Researcher: The target is the anaerobic benzoate catabolism transcriptional regulator from Roseobacteraceae.

Target sequence: MTHHADIHVGKRIRHHRWLKGVTQQQLAEAVGIKFQQIQKYETGANRVSASRLWDIAATLDIPVAHFFDGIEDGAAPRQDVDSKDEAQLVADFRRLAKHQKTALRNVQSAILEVSF

Starting nanobody sequence: EVQLVESGGGLVQPGGSLTLSCAASGSTSRIYITAWYRQAPGKKRELVAGIFRDGDIYYMDSVKGRFTISRDNAKNSVYLQMNSLRAEDTAVYYCAALVRLSPGSADPTAYWGQGTLVTVSS

In silico complex, binder last:
């Protein structure tokens, strides 16, 4: 199971990369890795070593500590979901292929673990 | 497609306050981040503050404690409350919405407003 800190850090990497207008490919090239590794960092599928995180922060021109902002809160904002929205989520889930269902469950578990 | 309209800029004395607003229309359900950027004459555009769909918030270090970003989902609007303004805050402020055009896209498309001028001067 993916650690909640890895999910949080990956989310912050993606969001700061987006805010700086940097593509996954550009970030990967600047750090010297394949873009698939950036994808895995951003989803929390791979842990980011401290040295790699330092290089990413330097490339994005932000303090490395910004990747940890909000980590102690442990929760995403509550979603307002009515029964209609919940029914649609179930219907959409049933249409997913097996590997897509597994991926979605992994993300859902990570979200619930962080939220307590 | 998303349309953004900024308002609230103007002339203010150092130490003063302004509230910028950014009203979004169009396909707003796809917005993942709404952010304020600013560009002073002769300088690159820089990120000031952002608010994510899930409520996470980002501030650049020089504005932390002075600026507050907030969102009113009922009005599809995002606000930047700017307090304790300084001369270096003088810039054109732009609202941007970062939209994912497809669910699998890793690189969003940005939609920009026209900008609103903030001048901090004695």

Modeller: All structures and binding changes here are computed predictions, unconfirmed by measurement.

Researcher: Numbering sequentially along each chain, the binder's Pro108 sits in CDR3, against target Trp18. Is Pro108Trp predicted to improve on the starting design?

Modeller: No, it's a predicted step backward, so the start remains the working design. The mutant has no reliable pose from which to read contacts. Tryptophan may be too bulky here, or the loop may need proline's rigidity.

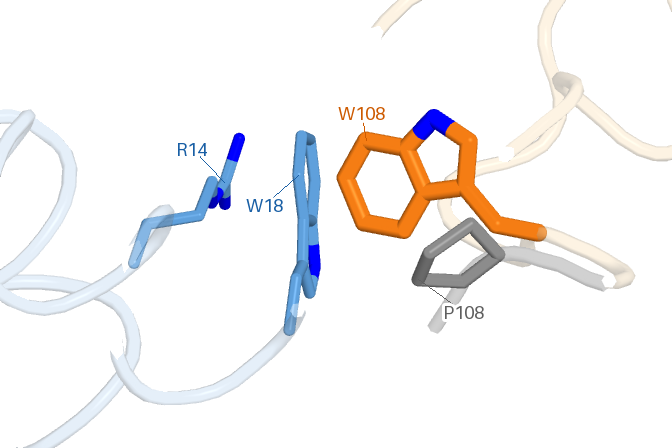
Pro108Trp is overlaid on the earlier pose near target Arg14 and Trp18, with the old side chain gray, the new one orange and target residues blue. The close-ups each come from a single predicted structure, whose polar contacts are dashed; a bond that most other predictions lack is treated as absent in the text.

Researcher: Phe52 in the binder's CDR2 rests on target His15 and Leu19. Is Phe52His expected to keep, gain or lose binding?

Modeller: It is expected to lose binding, so Phe52 stays. The mutant's placement is uncertain, but a smaller, more polar ring is plausibly a poorer partner for the target's nonpolar Leu19.

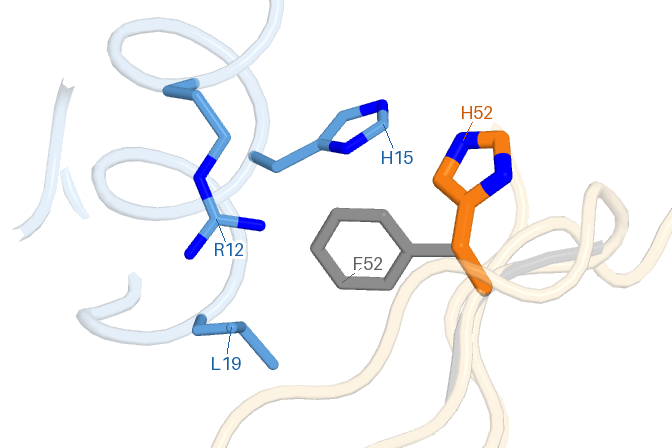
Phe52His is overlaid on the earlier pose beside target Arg12, His15 and Leu19.

Researcher: Asp107 in CDR3 forms a salt bridge with target Arg17 and touches Thr23. How does Asp107His affect the bound state?

Modeller: The bound state is predicted to be destabilised, and Asp107 stays. No dependable pose emerges. Histidine lacks the negative charge, so it probably cannot replace aspartate opposite the target's arginine.

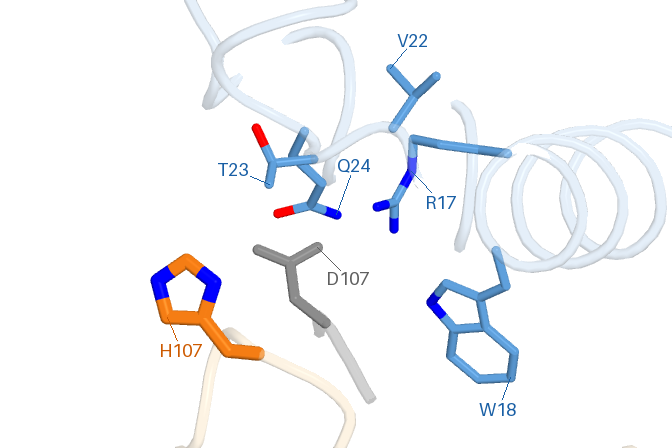
Asp107His is overlaid on the earlier pose near target Arg17, Thr23 and Gln24.

Researcher: Tyr32 in CDR1 lies against target Trp18. Imagine a mutant differing only by Tyr32Glu. How would its affinity compare?

Modeller: Its predicted affinity is higher, and it becomes the working design. Glu32 still touches Trp18. Elsewhere, binder Asp54 gains a salt bridge to target Arg12, while binder Asp56 meets Arg12 and gives up its bridge to target Lys11. Extra negative charge may suit this positively charged helix, although Glu32 makes no salt bridge of its own here.

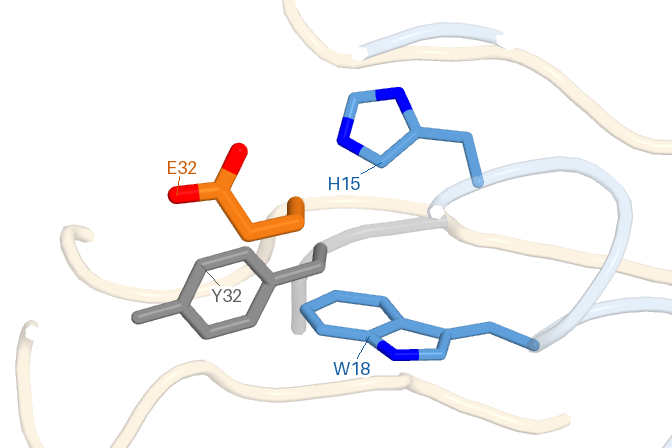
Tyr32Glu is shown with target His15 and Trp18.

Researcher: In this working design, Arg100 in CDR3 has no lasting contact with the target. Is Arg100Pro tolerated without loss of affinity?

Modeller: Yes, and predicted affinity even improves, so the edit is carried forward. The binder repositions, with Pro100 against target Trp18. Binder Asp61 gains a hydrogen bond to target His66, and binder Asp107 to the backbone of target Gln24. Binder Ile33 leaves target His15 and Leu19, and Asp54 loses its bridge to target Arg12. Proline may help by stiffening the loop, covering the tryptophan and removing positive charge near a basic surface.

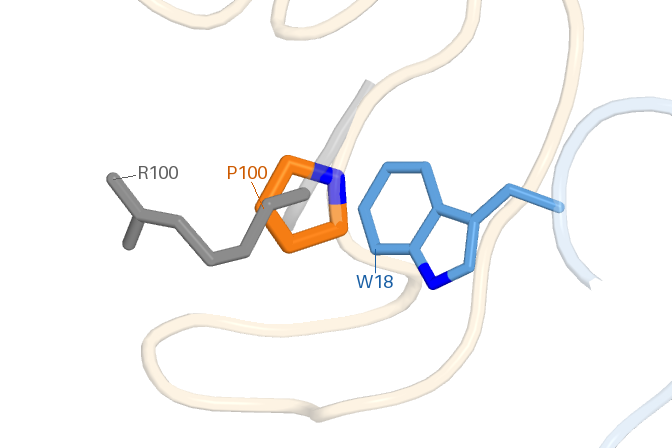
Arg100Pro is shown beside target Trp18, with the old binder overlaid on the new pose.

Researcher: Ile33 in CDR1 now touches only target Trp18. Is Ile33Phe an improvement over the working design?

Modeller: No, it is predicted to be a step backward and is set aside. Phe33 reaches target His15 as well as Trp18, but the binder moves. Accommodating the large ring may cost more than the added contact returns.

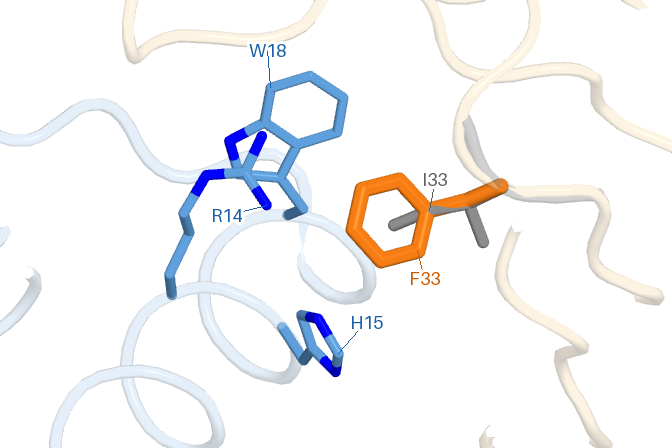
Ile33Phe is shown near target Arg14, His15 and Trp18, with the old binder overlaid on the new pose.

Researcher: Ala106 in CDR3 touches target Gln24 and makes backbone hydrogen bonds to target Arg17 and Trp18. Should Ala106Trp keep, gain or lose binding?

Modeller: It is expected to keep about the same binding, so Ala106 stays. Trp106 preserves those interactions and also reaches target Arg14, Gln39 and Thr43. The contacts don't explain why the wider footprint brings no gain.

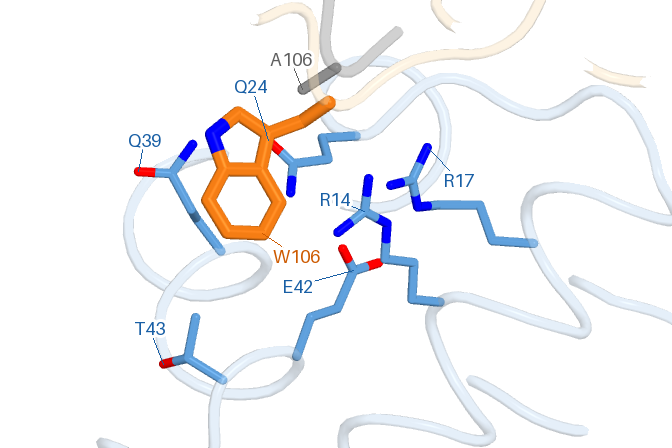
Ala106Trp is shown among target Arg14, Arg17, Gln24, Gln39 and Thr43.

Researcher: Binder Asp107 now bonds to the backbone of target Gln24, besides engaging Arg17 and Thr23. How would you characterise the impact of Asp107Ile?

Modeller: The modelled bound state is destabilised, so the edit is dropped. Ile107 loses those contacts and only grazes target Trp18. The binder shifts, and among other rearrangements its Tyr58 leaves target Leu19 and its Asp61 leaves target His66. A nonpolar side chain cannot form the salt bridge, which probably helps hold the loop in place.

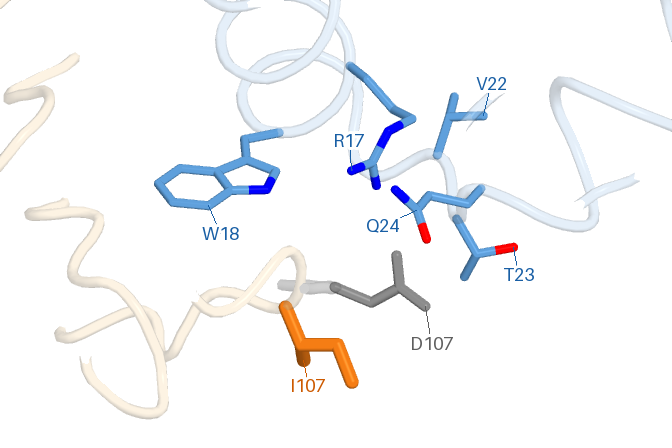
Asp107Ile is shown with target Arg17, Trp18, Thr23 and Gln24.

Researcher: Consider binder Ala106 again, beside target Gln24 and bonded through its backbone to Arg17 and Trp18. With Ala106Ser alone, how would affinity compare?

Modeller: Predicted affinity is roughly unchanged, and alanine is retained. Serine makes the same contacts. Since alanine, serine and tryptophan fare alike, this position seems to contribute mainly through its backbone.

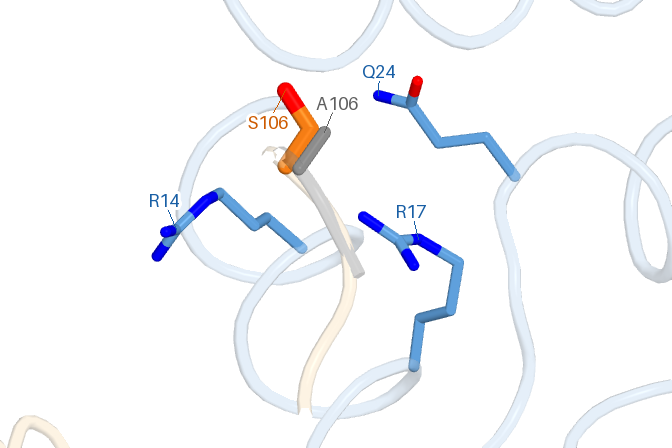
Ala106Ser is shown with target Arg14, Arg17 and Gln24.

Researcher: Binder Ile33 still rests on target Trp18. Is Ile33Leu tolerated without loss of affinity?

Modeller: Yes, and computed affinity even rises, so Leu33 joins the working design. It touches target Trp18 and Leu19. Binder Phe52 also reaches Trp18, although binder Leu98 leaves Leu19 and binder Asp61 loses its bond to target His66. Leucine is the same size as isoleucine but branches farther from the backbone, which may fit this patch better without phenylalanine's bulk.

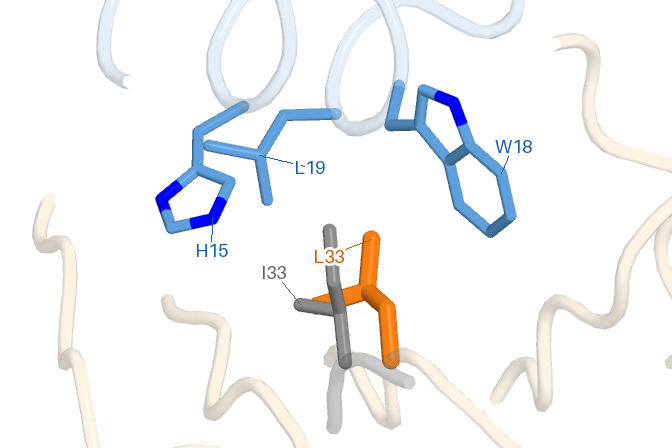
Ile33Leu is shown with target His15, Trp18 and Leu19.

Researcher: Binder Asp107 retains its contacts with target Arg17, Thr23 and Gln24. Does Asp107Phe improve on the new working design?

Modeller: No, it's a large predicted step backward, and aspartate stays. Phe107 keeps only the Thr23 contact, and the pose changes. Binder Glu32 gains a salt bridge to target Arg14, but binder Asp54 loses its bridge to target Lys11, and binder Ala106 its backbone bond to target Trp18. Replacing the charged anchor with a ring appears to disturb its neighbour too.

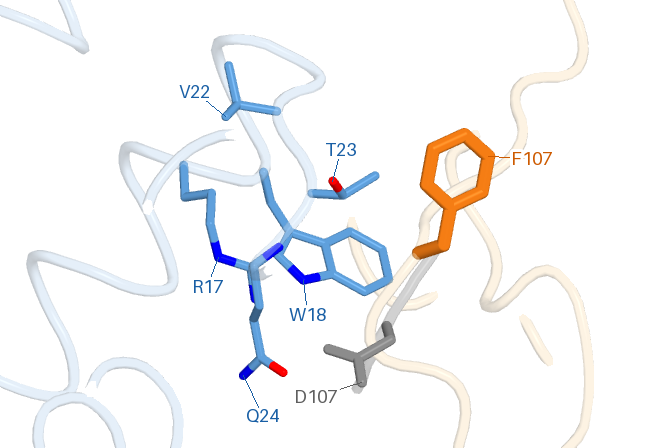
Asp107Phe is shown with target Arg17, Trp18, Thr23 and Gln24.

Researcher: Asp107Tyr puts a hydroxyl-bearing ring in place of that same partner of target Arg17. Is it expected to keep, gain or lose binding?

Modeller: It is expected to lose binding by a wide margin and is not kept. Tyr107 touches only target Thr23, and binder Ala106 again loses its backbone bond to target Trp18. A hydroxyl is apparently no substitute for a compact, charged carboxylate.

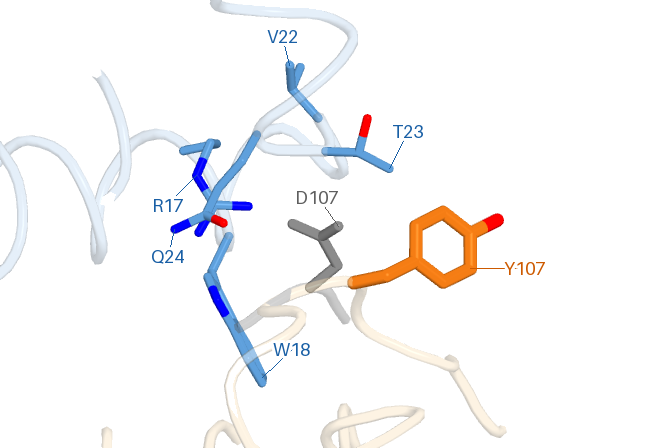
Asp107Tyr is shown with target Arg17, Trp18, Thr23 and Gln24.

Researcher: Binder Pro100 sits against target Trp18. What does Pro100Leu do to the bound state?

Modeller: It is predicted to destabilise it, so proline stays. Leu100 still touches Trp18, and binder Asp56 gains a salt bridge to target Arg12. However, binder Tyr58 loses its hold on Arg12 and its hydrogen bond to target His15. Nonpolar contact alone seems insufficient, suggesting that proline's constraint on the backbone matters.

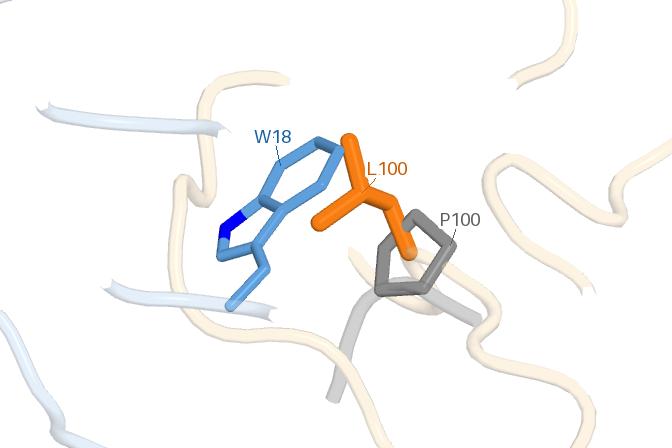
Pro100Leu is shown beside target Trp18.

Researcher: Imagine instead Pro100Arg, exchanging that proline on target Trp18 for the starting residue. How would affinity compare?

Modeller: Predicted affinity is far lower than the working design's, so Pro100 remains. Arg100 touches Trp18 but lies close to target Arg14. The binder shifts, and its Asp56 bonds to target Arg12 and His15 in place of its Tyr58. Repulsion between the arginines probably adds to the cost of losing proline, which would explain why leucine does less harm.

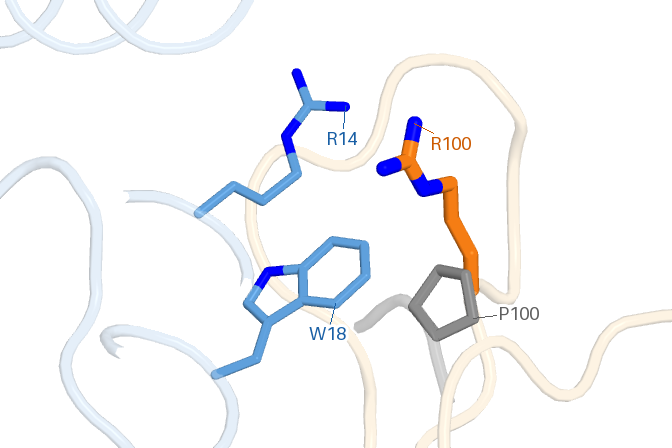
Pro100Arg is shown with target Arg14 and Trp18.

Researcher: Binder Phe52 now spans target His15, Trp18 and Leu19. Is Phe52Leu tolerated without loss of affinity?

Modeller: No, modelled affinity falls, and Phe52 is retained. Leu52 reaches only His15. Among the surrounding changes, binder Leu33 trades target Trp18 for His15, and binder Leu98 regains target Leu19. Together with the histidine mutant, this suggests that the site needs a side chain both broad and nonpolar.

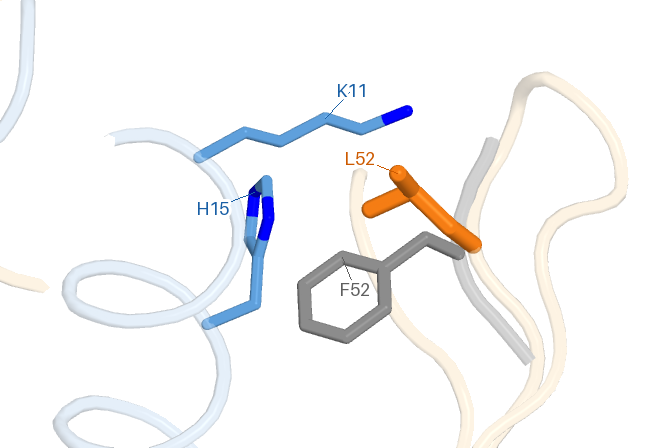
Phe52Leu is shown near target Lys11 and His15, with the old binder overlaid on the new pose.

Researcher: Binder Pro108 still leans on target Trp18. Is Pro108Met an improvement?

Modeller: No, the prediction is a large step backward, and the edit is dropped. Met108 touches Trp18, but the binder moves, its Pro100 leaves that tryptophan and its Tyr58 loses the hydrogen bond to target His15. A flexible residue may fail to preserve the shape of CDR3.

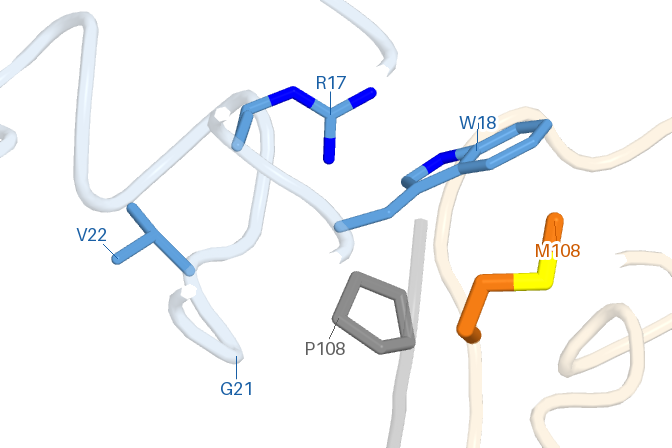
Pro108Met is shown with target Arg17, Trp18, Gly21 and Val22.

Researcher: Pro108Val replaces the same proline on target Trp18 with a residue nearer its size. Should it keep, gain or lose binding?

Modeller: It is expected to lose a great deal, so Pro108 stays. Val108 meets Trp18, but in an altered pose where binder Leu33 leaves that ring and binder Tyr58 leaves target Arg12. Binder Asp56 gains bonds to target Arg12 and His15. Since large, flexible and compact replacements all fare worse, proline's backbone geometry is probably what counts.

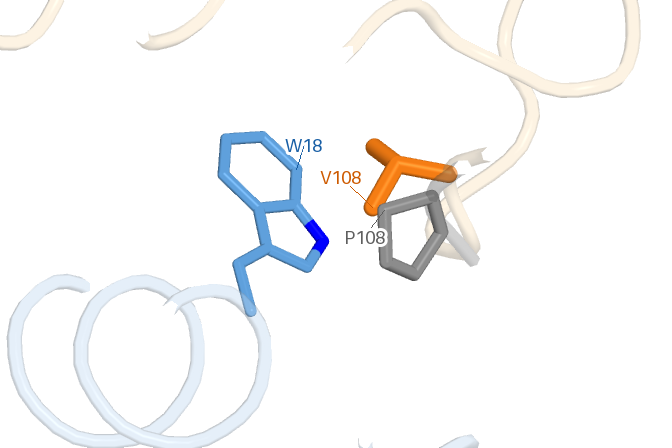
Pro108Val is shown beside target Trp18, with the old binder overlaid on the new pose.

Researcher: Which design comes out best overall?

Modeller: The one carrying Tyr32Glu, Ile33Leu and Arg100Pro. It is predicted to bind far better than the start, with a confidently modelled interface.

Final sequence: EVQLVESGGGLVQPGGSLTLSCAASGSTSRIELTAWYRQAPGKKRELVAGIFRDGDIYYMDSVKGRFTISRDNAKNSVYLQMNSLRAEDTAVYYCAALVPLSPGSADPTAYWGQGTLVTVSS

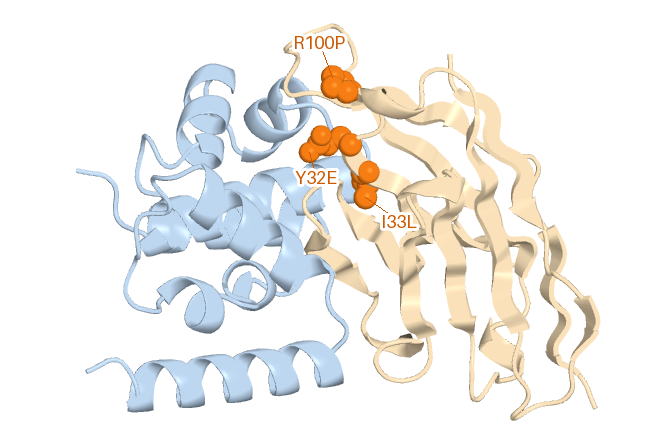
The whole final complex shows the target in pale blue and the binder in pale orange, with Tyr32Glu, Ile33Leu and Arg100Pro as orange spheres.

Researcher: What does this target want from a binder?

Modeller: The predictions favor a close-fitting, largely nonpolar surface around target Trp18 and Leu19. On the binder, that means leucine at 33, phenylalanine at 52 and prolines at 100 and 108, which probably also shape CDR3. Binder Tyr37, Leu47, Tyr58 and Leu98 contact the same patch, though no edit tests them.

Around that patch, they favor acidic residues. Binder Asp107 pairs with target Arg17, binder Asp54 and Asp56 pair with target Lys11, and glutamate is preferred to tyrosine at binder position 32. Binder position 106 supplies backbone hydrogen bonds and accepts small or large side chains.

They argue against uncharged replacements for the binder's Asp107, arginine at 100 near target Arg14, giving up either proline, a bulky ring at 33, and a smaller or more polar side chain at 52.